# Minibinder variants against a streptococcal DUF2004 protein

The target was a DUF2004 domain-containing protein from Streptococcus.

Target sequence: MIESKFGELEFDFGYYTKLEVNLFSQSQIVPVDFSAYYENDGITEQQESVYSQFLEEKDKQLEKLQALLIAEFGIESKQRFSLSELYIERTGELAFLFDDSENPDEGIVVQLLPKVLITSQSVYL

Starting binder sequence: GINVKAAVKRFSDYDEITKLTIDELFVFINAIKDSLLTDPTLTPADVQAYVHVYRKAKRLYKFRLAA

Folding the sequences together gives this model.
Amino acid sequence: MIESKFGELEFDFGYYTKLEVNLFSQSQIVPVDFSAYYENDGITEQQESVYSQFLEEKDKQLEKLQALLIAEFGIESKQRFSLSELYIERTGELAFLFDDSENPDEGIVVQLLPKVLITSQSVYL
Amino acid sequence: GINVKAAVKRFSDYDEITKLTIDELFVFINAIKDSLLTDPTLTPADVQAYVHVYRKAKRLYKFRLAA
């Protein structure tokens, strides 16, 4: 457990907090996972910066995420994908992880920051 | 018990880890965590591999519980 500018973060081989996300007109609370290996590592300046940027632009970023999913996978995206977490790499890449009902063992990742990338969870993680 | 080192090596392969049942995933997740917390012989490279597989296993377990 550490204190951060985002509140207390719990360590479980990653630092965790929660975020309310509104996607496809559905609100849910999901884990925010700041990648880490050791309890004494804390979160990096890059992780703090990218999450701060996301929070400042949250509504715009979530609208962009919806648009990207529809553009890449079609209007069925709402039914196909289930958001599981927000994942932040130590180097400051911020991405959303989705379970995929059409490919349930794989799932997808949509990285929003610093640039857009759409790939599978097995490739990204 | 489980040979955690051998299991981590095998299940770093995504095709192999998806073969585990929900009960096997539960046992595996707890075995990796116990090793991370209690095994002083793990090198930094070992910890990286263990954490990587631990996180994949937890995500898969959570997914299958919801299915």
């Amino acid at each position: 457990m550490i204190e951060s500018k985002f509140g207390e973060l719990e360590f479980d081989f990653g630092y965790y907090t929660k975020l309310e996300v509104n996607l496809f007109s559905q609100s849910q609370i999901v884990p925010v996972d700041f990648s880490a290996y050791y309890e004494n590592d804390g979160i990096t300046e890059q992780q703090e910066s990218v999450y701060s940027q996301f929070l400042e632009e949250k509504d715009k970023q979530l609208e962009k995420l919806q648009a990207l999913l529809i553009a890449e996978f079609g209007i069925e995206s709402k039914q196909r994908f289930s958001l599981s977490e927000l994942y932040i790499e130590r180097t400051g890449e911020l991405a959303f992880l989705f379970d995929d009902s059409e490919n349930p063992d794989e799932g997808i990742v949509v990285q929003l920051l610093p640039k857009v990338l759409i790939t599978s969870q097995s490739v990204y993680l | 018990g489980i040979n955690v080192k051998a299991a981590v090596k095998r299940f770093s392969d995504y095709d192999e880890i998806t073969k585990l049942t929900i009960d096997e995933l539960f046992v595996f997740i707890n075995a990796i965590k116990d090793s991370l917390l209690t095994d002083p012989t793990l090198t930094p490279a070992d910890v990286q591999a263990y954490v990587h597989v631990y996180r994949k296993a937890k995500r898969l377990y959570k997914f299958r519980l919801a299915a």

All structures and effects on binding were a prediction model's estimates, not measurements.

## Round 1: Lys62Ala

Binder Lys62, in helix 4, only grazed target Pro31 and Ser84. The predicted call on Lys62Ala was no difference. Alanine made no lasting contact with the target, so the long, charged lysine had probably contributed little. The starting design remained the running best.

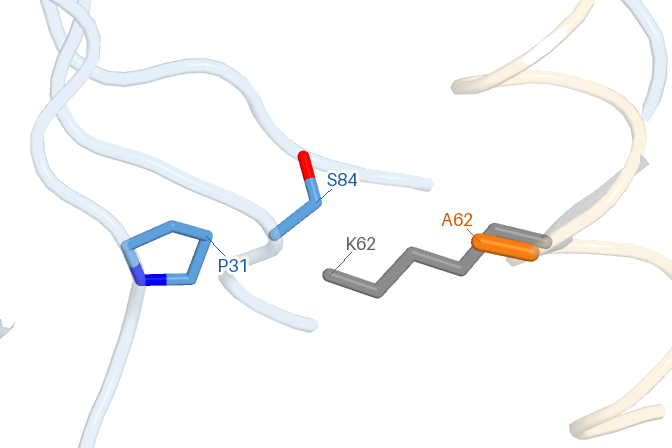
Lys62Ala near target Pro31 and Ser84, with the old side chain in gray, the new one in orange and target residues in blue. Here and below, any dashes link polar atoms that lie close in one sampled model; the text counts only contacts that most of the models share.

## Round 2: Tyr54Val

Binder Tyr54, in helix 4, hydrogen-bonded to target Asp12 and lay against both Asp12 and Phe13. When Tyr54Val was tried, modelled binding dropped sharply. The variant could not be placed reliably on the target. Valine is short and has no hydroxyl, so it probably replaced neither the ring's packing nor the hydrogen bond. Tyr54 stayed.

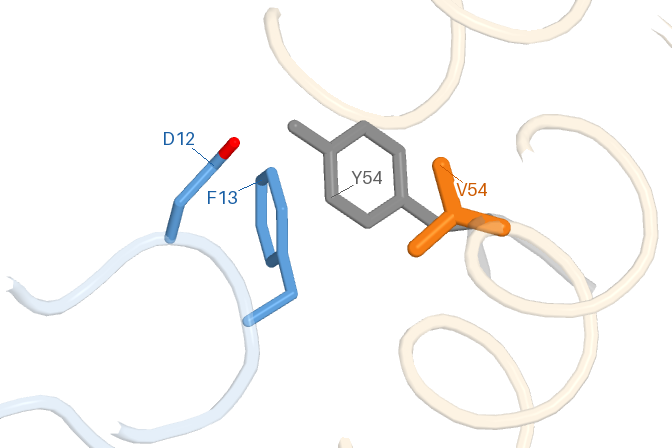
Tyr54Val beside target Asp12 and Phe13.

## Round 3: Lys56Asn

Binder Lys56, in helix 4, rested against target Leu125. In predicted binding, Lys56Asn left the binder on par with the running best. The shorter asparagine only brushed Leu125, and binder Tyr14 lost its packing against target Glu106. Neither contact appeared to matter much, and the mutation was not carried forward.

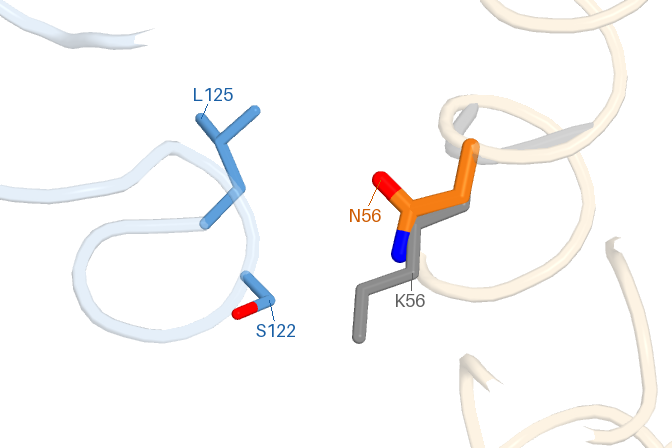
Lys56Asn with target Ser122 and Leu125.

## Round 4: Tyr14Asn/Tyr54Asp

Binder Tyr14, in helix 2, hydrogen-bonded to the backbone of target Asp105 and touched Asp105, Glu106 and Ser122. Binder Tyr54 engaged target Asp12 and Phe13. The outcome of Tyr14Asn/Tyr54Asp was a large predicted loss of binding, with no dependable model of the complex. Aspartate at position 54 would have put a negative charge near Asp12 while removing the ring, a plausible cause, although the mutations were not separated. Neither was kept.

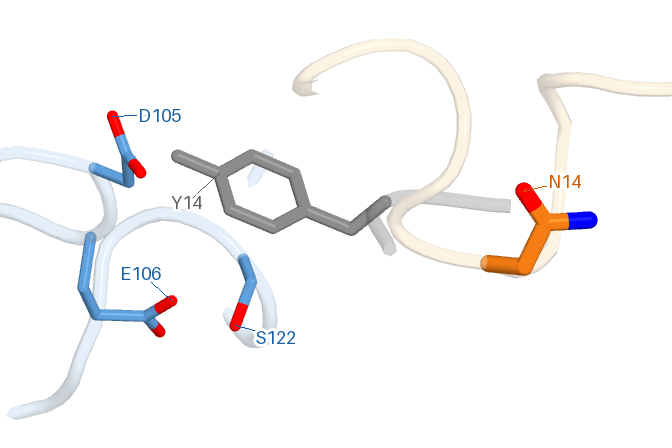
Tyr14Asn, with the variant laid onto the earlier design's pose, near target Asp105, Glu106 and Ser122.

## Round 5: Phe63Arg

Binder Phe63, in helix 4, sat against target Asp99 and Pro104. For Phe63Arg, the computed call was better. Arginine formed a salt bridge with target Asp99 and hydrogen-bonded to Gln121 and the backbones of Pro104 and Asp105, while binder Tyr14 lost contact with target Glu106. A positive hydrogen-bond donor probably suited this acidic, polar patch better than a nonpolar ring. The variant became the running best.

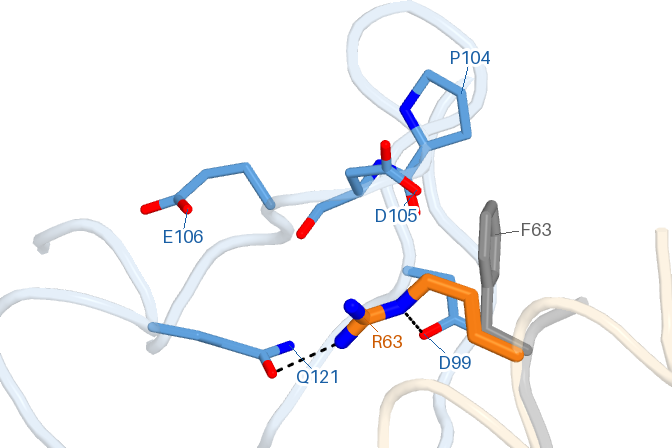
Phe63Arg among target Asp99, Pro104, Asp105, Glu106 and Gln121.

## Round 6: Tyr54Phe

Tyr54Phe removed only the hydroxyl through which binder Tyr54 bonded to target Asp12. With this mutation, binding fell, per the model. Phenylalanine still met target Phe13 but no longer engaged Asp12, and binder Tyr14 gained contact with target Ser122. The comparison suggested that the hydroxyl had value beyond the ring's packing. Tyrosine was retained.

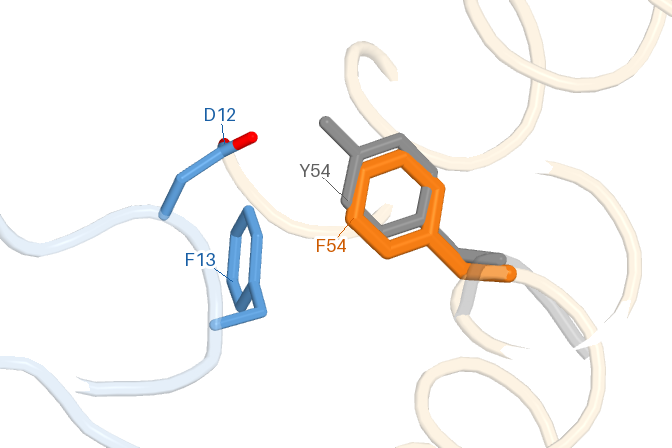
Tyr54Phe next to target Asp12 and Phe13.

## Round 7: Lys58Ala

Binder Lys58, in helix 4, formed a salt bridge with target Asp12. Lys58Ala was predicted to make the binder inferior to the running best. Alanine did not reach the target, and binder Tyr54 lost its packing against Asp12, although binder Tyr14 picked up target Ser122. The lysine probably both paired with the acid and helped seat the tyrosine one helical turn away. It was left in place.

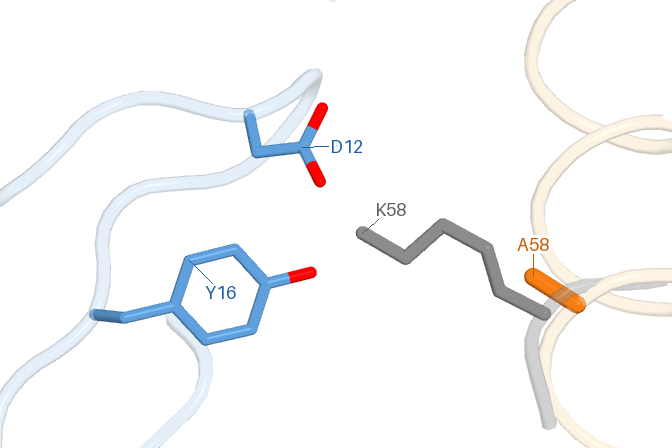
Lys58Ala with target Asp12 and Tyr16.

## Round 8: Lys33Leu

Binder Lys33 reached from helix 3 to form its own salt bridge with target Asp12. The computed outcome of Lys33Leu was a loss of binding. Leucine settled against target Phe13, but that hydrophobic contact apparently did not repay the missing charge pair. The running best was unchanged.

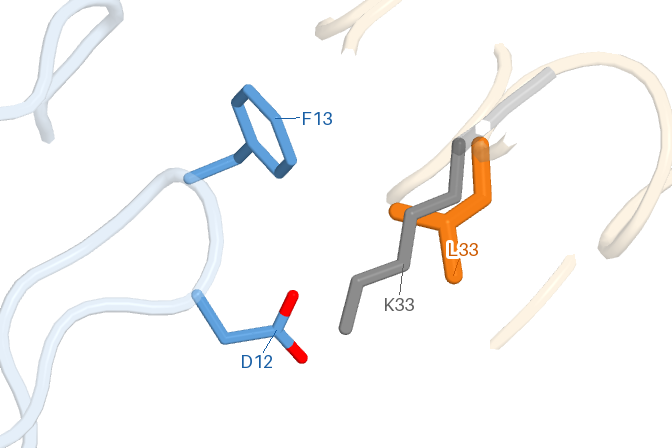
Lys33Leu near target Asp12 and Phe13.

## Round 9: Tyr54Ile/Lys62Arg

Binder Tyr54 contacted target Asp12 and Phe13, whereas binder Lys62 had no consistent partner. The model's call on Tyr54Ile/Lys62Arg was worse. Isoleucine kept only the Phe13 contact. Arg62 gained a salt bridge with target Glu85, binder Lys58 bonded to the backbone of target Asp12, and binder Tyr14 touched target Ser122. These additions probably could not offset the missing tyrosine, in line with round 6. Both mutations were set aside.

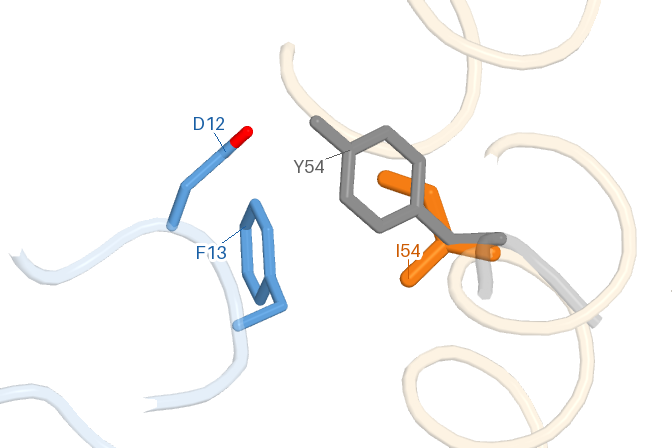
Tyr54Ile beside target Asp12 and Phe13.

## Round 10: Tyr14Phe/Arg63His

Binder Tyr14 bonded to the backbone of target Asp105, and binder Arg63 engaged target Asp99, Pro104, Asp105 and Gln121. When Tyr14Phe/Arg63His was tried, modelled binding held steady.

Phe14 lacked the hydrogen bond but lay against target Asp105, Glu106 and Ser122. His63 gave up the salt bridge yet hydrogen-bonded to target Asp99 and the Pro104 backbone. Each may have been an adequate substitute, or a gain at one site may have hidden a loss at the other. The pair was not adopted.

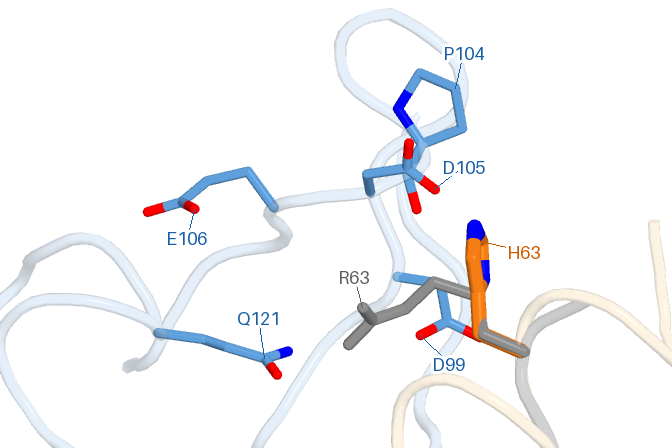
Arg63His among target Asp99, Pro104, Asp105, Glu106 and Gln121.

## Round 11: Leu36Pro

Binder Leu36, in helix 3, leaned on target Phe13. In terms of expected binding, Leu36Pro put the binder below the running best. Proline made no persistent target contact. Because it lacks a backbone amide hydrogen, it may also have disturbed the helix, adding to the cost of the lost packing. Leu36 stayed.

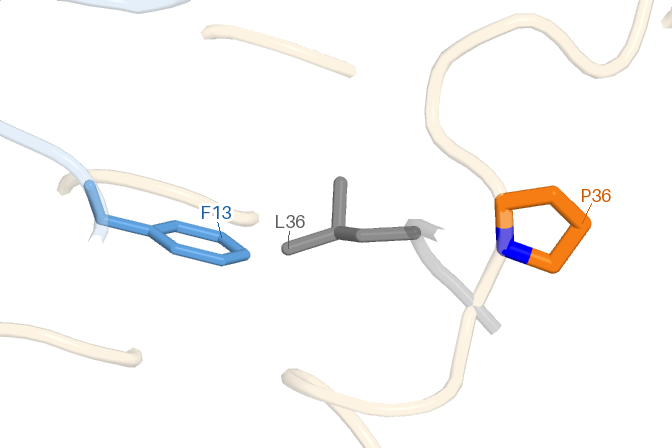
Leu36Pro next to target Phe13.

## Round 12: Arg59His/Arg63Gln/Arg64Asn

In binder helix 4, Arg59 formed salt bridges with target Asp33 and Glu85 and touched Leu97 and Leu125. Binder Arg63 and Arg64 paired with target Asp99 and Asp105, respectively. The outcome of Arg59His/Arg63Gln/Arg64Asn was a large loss of predicted binding, and no trustworthy bound arrangement emerged. Removing so much positive charge opposite an acidic surface was the likely cause, though no single mutation could be blamed. The arginines were retained.

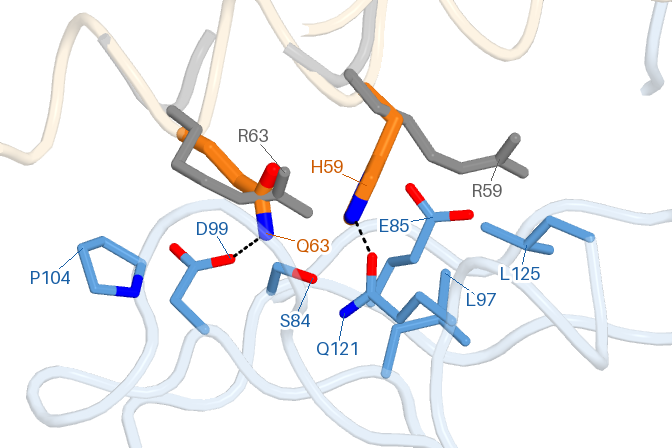
Arg59His/Arg63Gln with target Ser84, Glu85, Leu97, Asp99, Pro104, Gln121 and Leu125.

## Round 13: Tyr54Ser/Arg63Tyr

Binder Tyr54 met target Asp12 and Phe13, while binder Arg63 bonded to target Asp99 and its neighbors. The predicted call on Tyr54Ser/Arg63Tyr was far worse. The complex was too uncertain for new contacts to be read. Serine was probably too small for position 54, as valine had seemed to be, and the lost charge at 63 may have added to the damage. Neither mutation was kept.

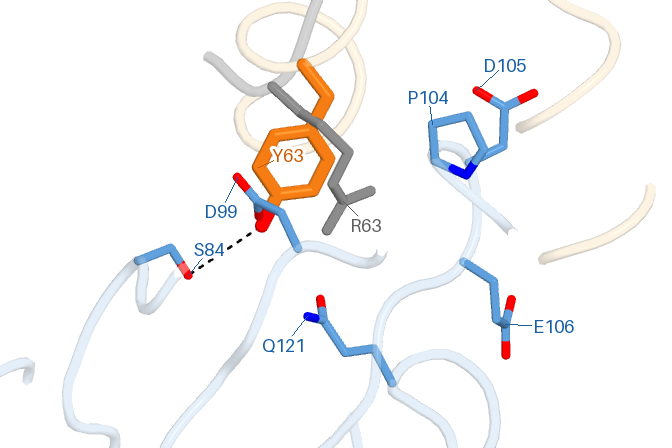
Arg63Tyr with target Ser84, Asp99, Pro104, Asp105, Glu106 and Gln121.

## Round 14: Tyr14His

In the running best, binder Tyr14 hydrogen-bonded to the backbone of target Asp105. Tyr14His was tried, and binding rose sharply, per the model. Histidine preserved that bond and rested against target Ser122, while binder Lys56 lost contact with target Leu125. The smaller polar ring may have fitted better beside the target loop, but these modest contact changes did not explain so large a gain. The variant became the running best.

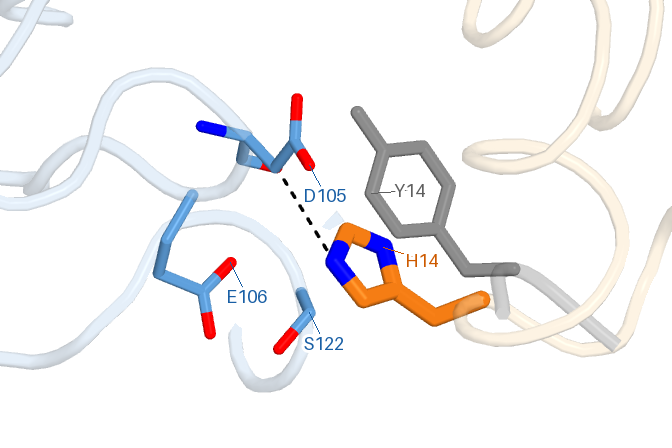
Tyr14His near target Asp105, Glu106 and Ser122.

## Round 15: Thr18Val/Arg55Lys

Binder Thr18, in helix 2, touched target Asp105. Binder Arg55, in helix 4, formed a salt bridge with target Asp33 and hydrogen-bonded to Tyr16 and the Phe13 backbone. Thr18Val/Arg55Lys was predicted to make the binder superior to the running best.

Val18 still touched Asp105. Lys55 kept the salt bridge and backbone bond, gave up target Tyr16 and added packing against Phe13. Binder Arg63 lost its bond to the backbone of target Asp105. Closer packing on Phe13 may have helped, but neither mutation was tested alone. Both were carried forward.

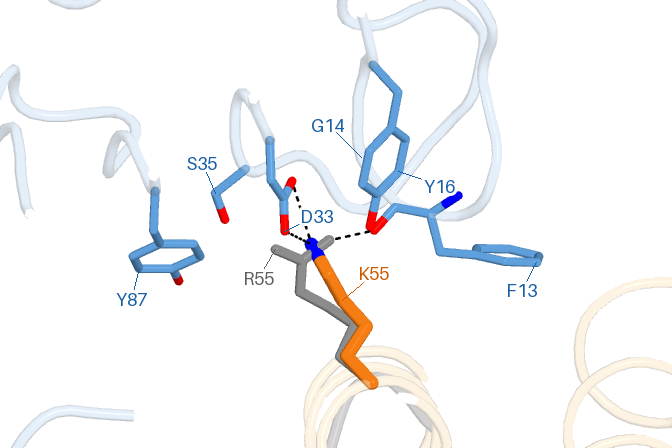
Arg55Lys among target Phe13, Gly14, Tyr16, Asp33, Ser35 and Tyr87.

## Round 16: His52Met

Binder His52, in helix 4, made only glancing contact with target Leu125. The outcome of His52Met was no real change in computed binding. Methionine skimmed target Tyr37 and Leu125, probably burying too little surface for its hydrophobicity to pay off. His52 remained.

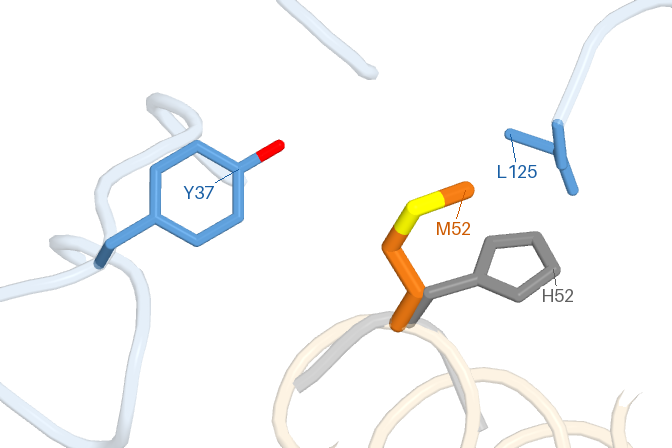
His52Met with target Tyr37 and Leu125.

## Round 17: Phe28Val/Gln48Ile/Ala67Gln

Binder Gln48, in helix 4, lay against target Tyr37. Binder Phe28, in helix 3, and Ala67, in the terminal loop, had no regular target contacts. For Phe28Val/Gln48Ile/Ala67Gln, the modelled call was better.

Ile48 stayed on Tyr37, Val28 remained off the interface, and Gln67 only brushed target Pro104. A hydrophobic side chain plausibly suited the Tyr37 ring better than an amide, but the contacts changed little and did not reveal which mutation helped. All three entered the running best.

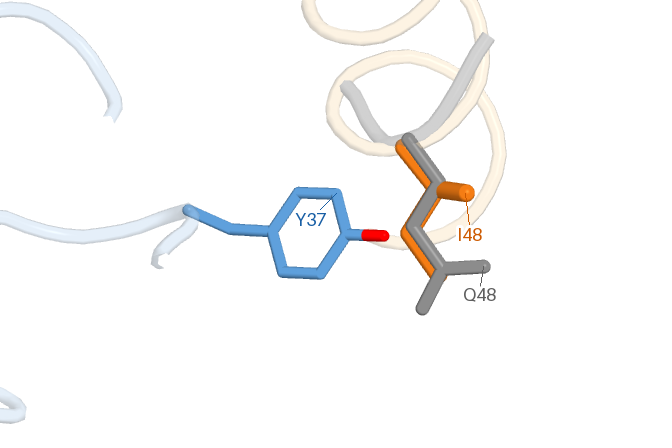
Gln48Ile beside target Tyr37.

## Round 18: Pro44Val

Binder Pro44, in helix 4, lightly touched target Tyr38. With Pro44Val, predicted binding held level. Valine's contact with Tyr38 was just as marginal, which suggested that the position lay too far out on the rim for this exchange to matter. The mutation was not kept.

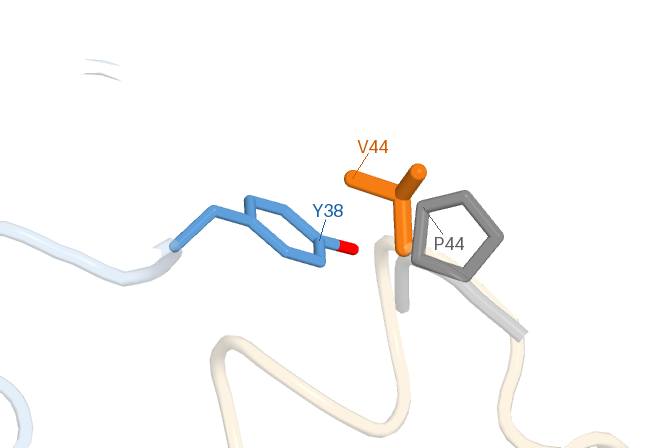
Pro44Val near target Tyr38.

## Round 19: Val18His/Tyr54Trp/Arg63Val

Binder Val18 touched target Asp105, and binder Tyr54 engaged target Asp12 and Phe13. Binder Arg63 paired with target Asp99 and bonded to Gln121 and the backbones of Pro104 and Glu106. In expected binding, Val18His/Tyr54Trp/Arg63Val left the binder inferior to the running best.

His18 bonded to the backbone of target Asp105, while binder His14 switched from that backbone to target Glu106. Trp54 covered target Asp12 and Phe13 without a hydrogen bond, and Val63 touched only target Pro104. Binder Lys58 lost its salt bridge, and binder Lys33 replaced Lys55 against target Phe13. Weaker polar pairing with target Asp12 and Asp99 was the likely cost, though the mutations were not separated. None was adopted.

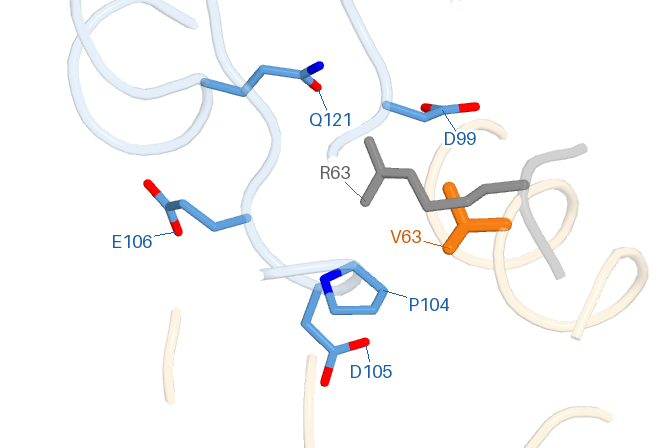
Arg63Val among target Asp99, Pro104, Asp105, Glu106 and Gln121.

## Final design

The best design overall came from round 17 and carried Tyr14His/Thr18Val/Phe28Val/Gln48Ile/Arg55Lys/Phe63Arg/Ala67Gln. It was predicted to bind far better than the start, with a confidently modelled interface.

Final binder sequence: GINVKAAVKRFSDHDEIVKLTIDELFVVINAIKDSLLTDPTLTPADVIAYVHVYKKAKRLYKRRLAQ

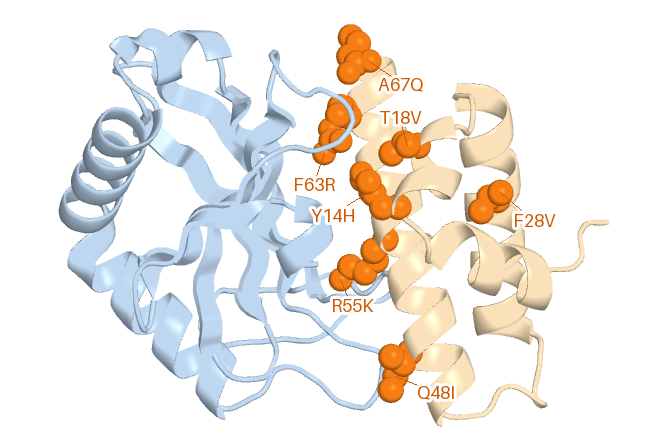
The whole final complex, with the target in pale blue, the binder in pale orange and side chains that differ from the start as orange spheres.

## What the predictions favored

The predictions favored positive side chains facing the target's acids. Binder Lys33 and Lys58 paired with target Asp12, and replacing either lowered predicted binding. Along helix 4, binder Lys55 met target Asp33, Arg59 met target Asp33 and Glu85, and Arg64 met target Asp105. At binder position 63, arginine was favored over phenylalanine opposite target Asp99, although histidine was tolerated alongside Tyr14Phe.

The target's aromatic residues were matched by nonpolar ones: binder Leu36, Leu37 and Val51 on target Phe13, Ile48 and Val51 on target Tyr37, and Val47 on target Tyr38. Binder His52 also hydrogen-bonded to Tyr37 in the final model. Binder position 54 did best with tyrosine, which offered a ring to Phe13 and a hydroxyl to Asp12. At binder position 14, histidine was strongly favored over tyrosine beside target Asp105 and Ser122.

The single mutations at peripheral binder positions 44, 52, 56 and 62 made little predicted difference. The changes to avoid, according to the predictions, were proline at position 36, removal of the lysines around target Asp12, joint loss of the helix 4 arginines, and replacement of Tyr54, above all by a small side chain.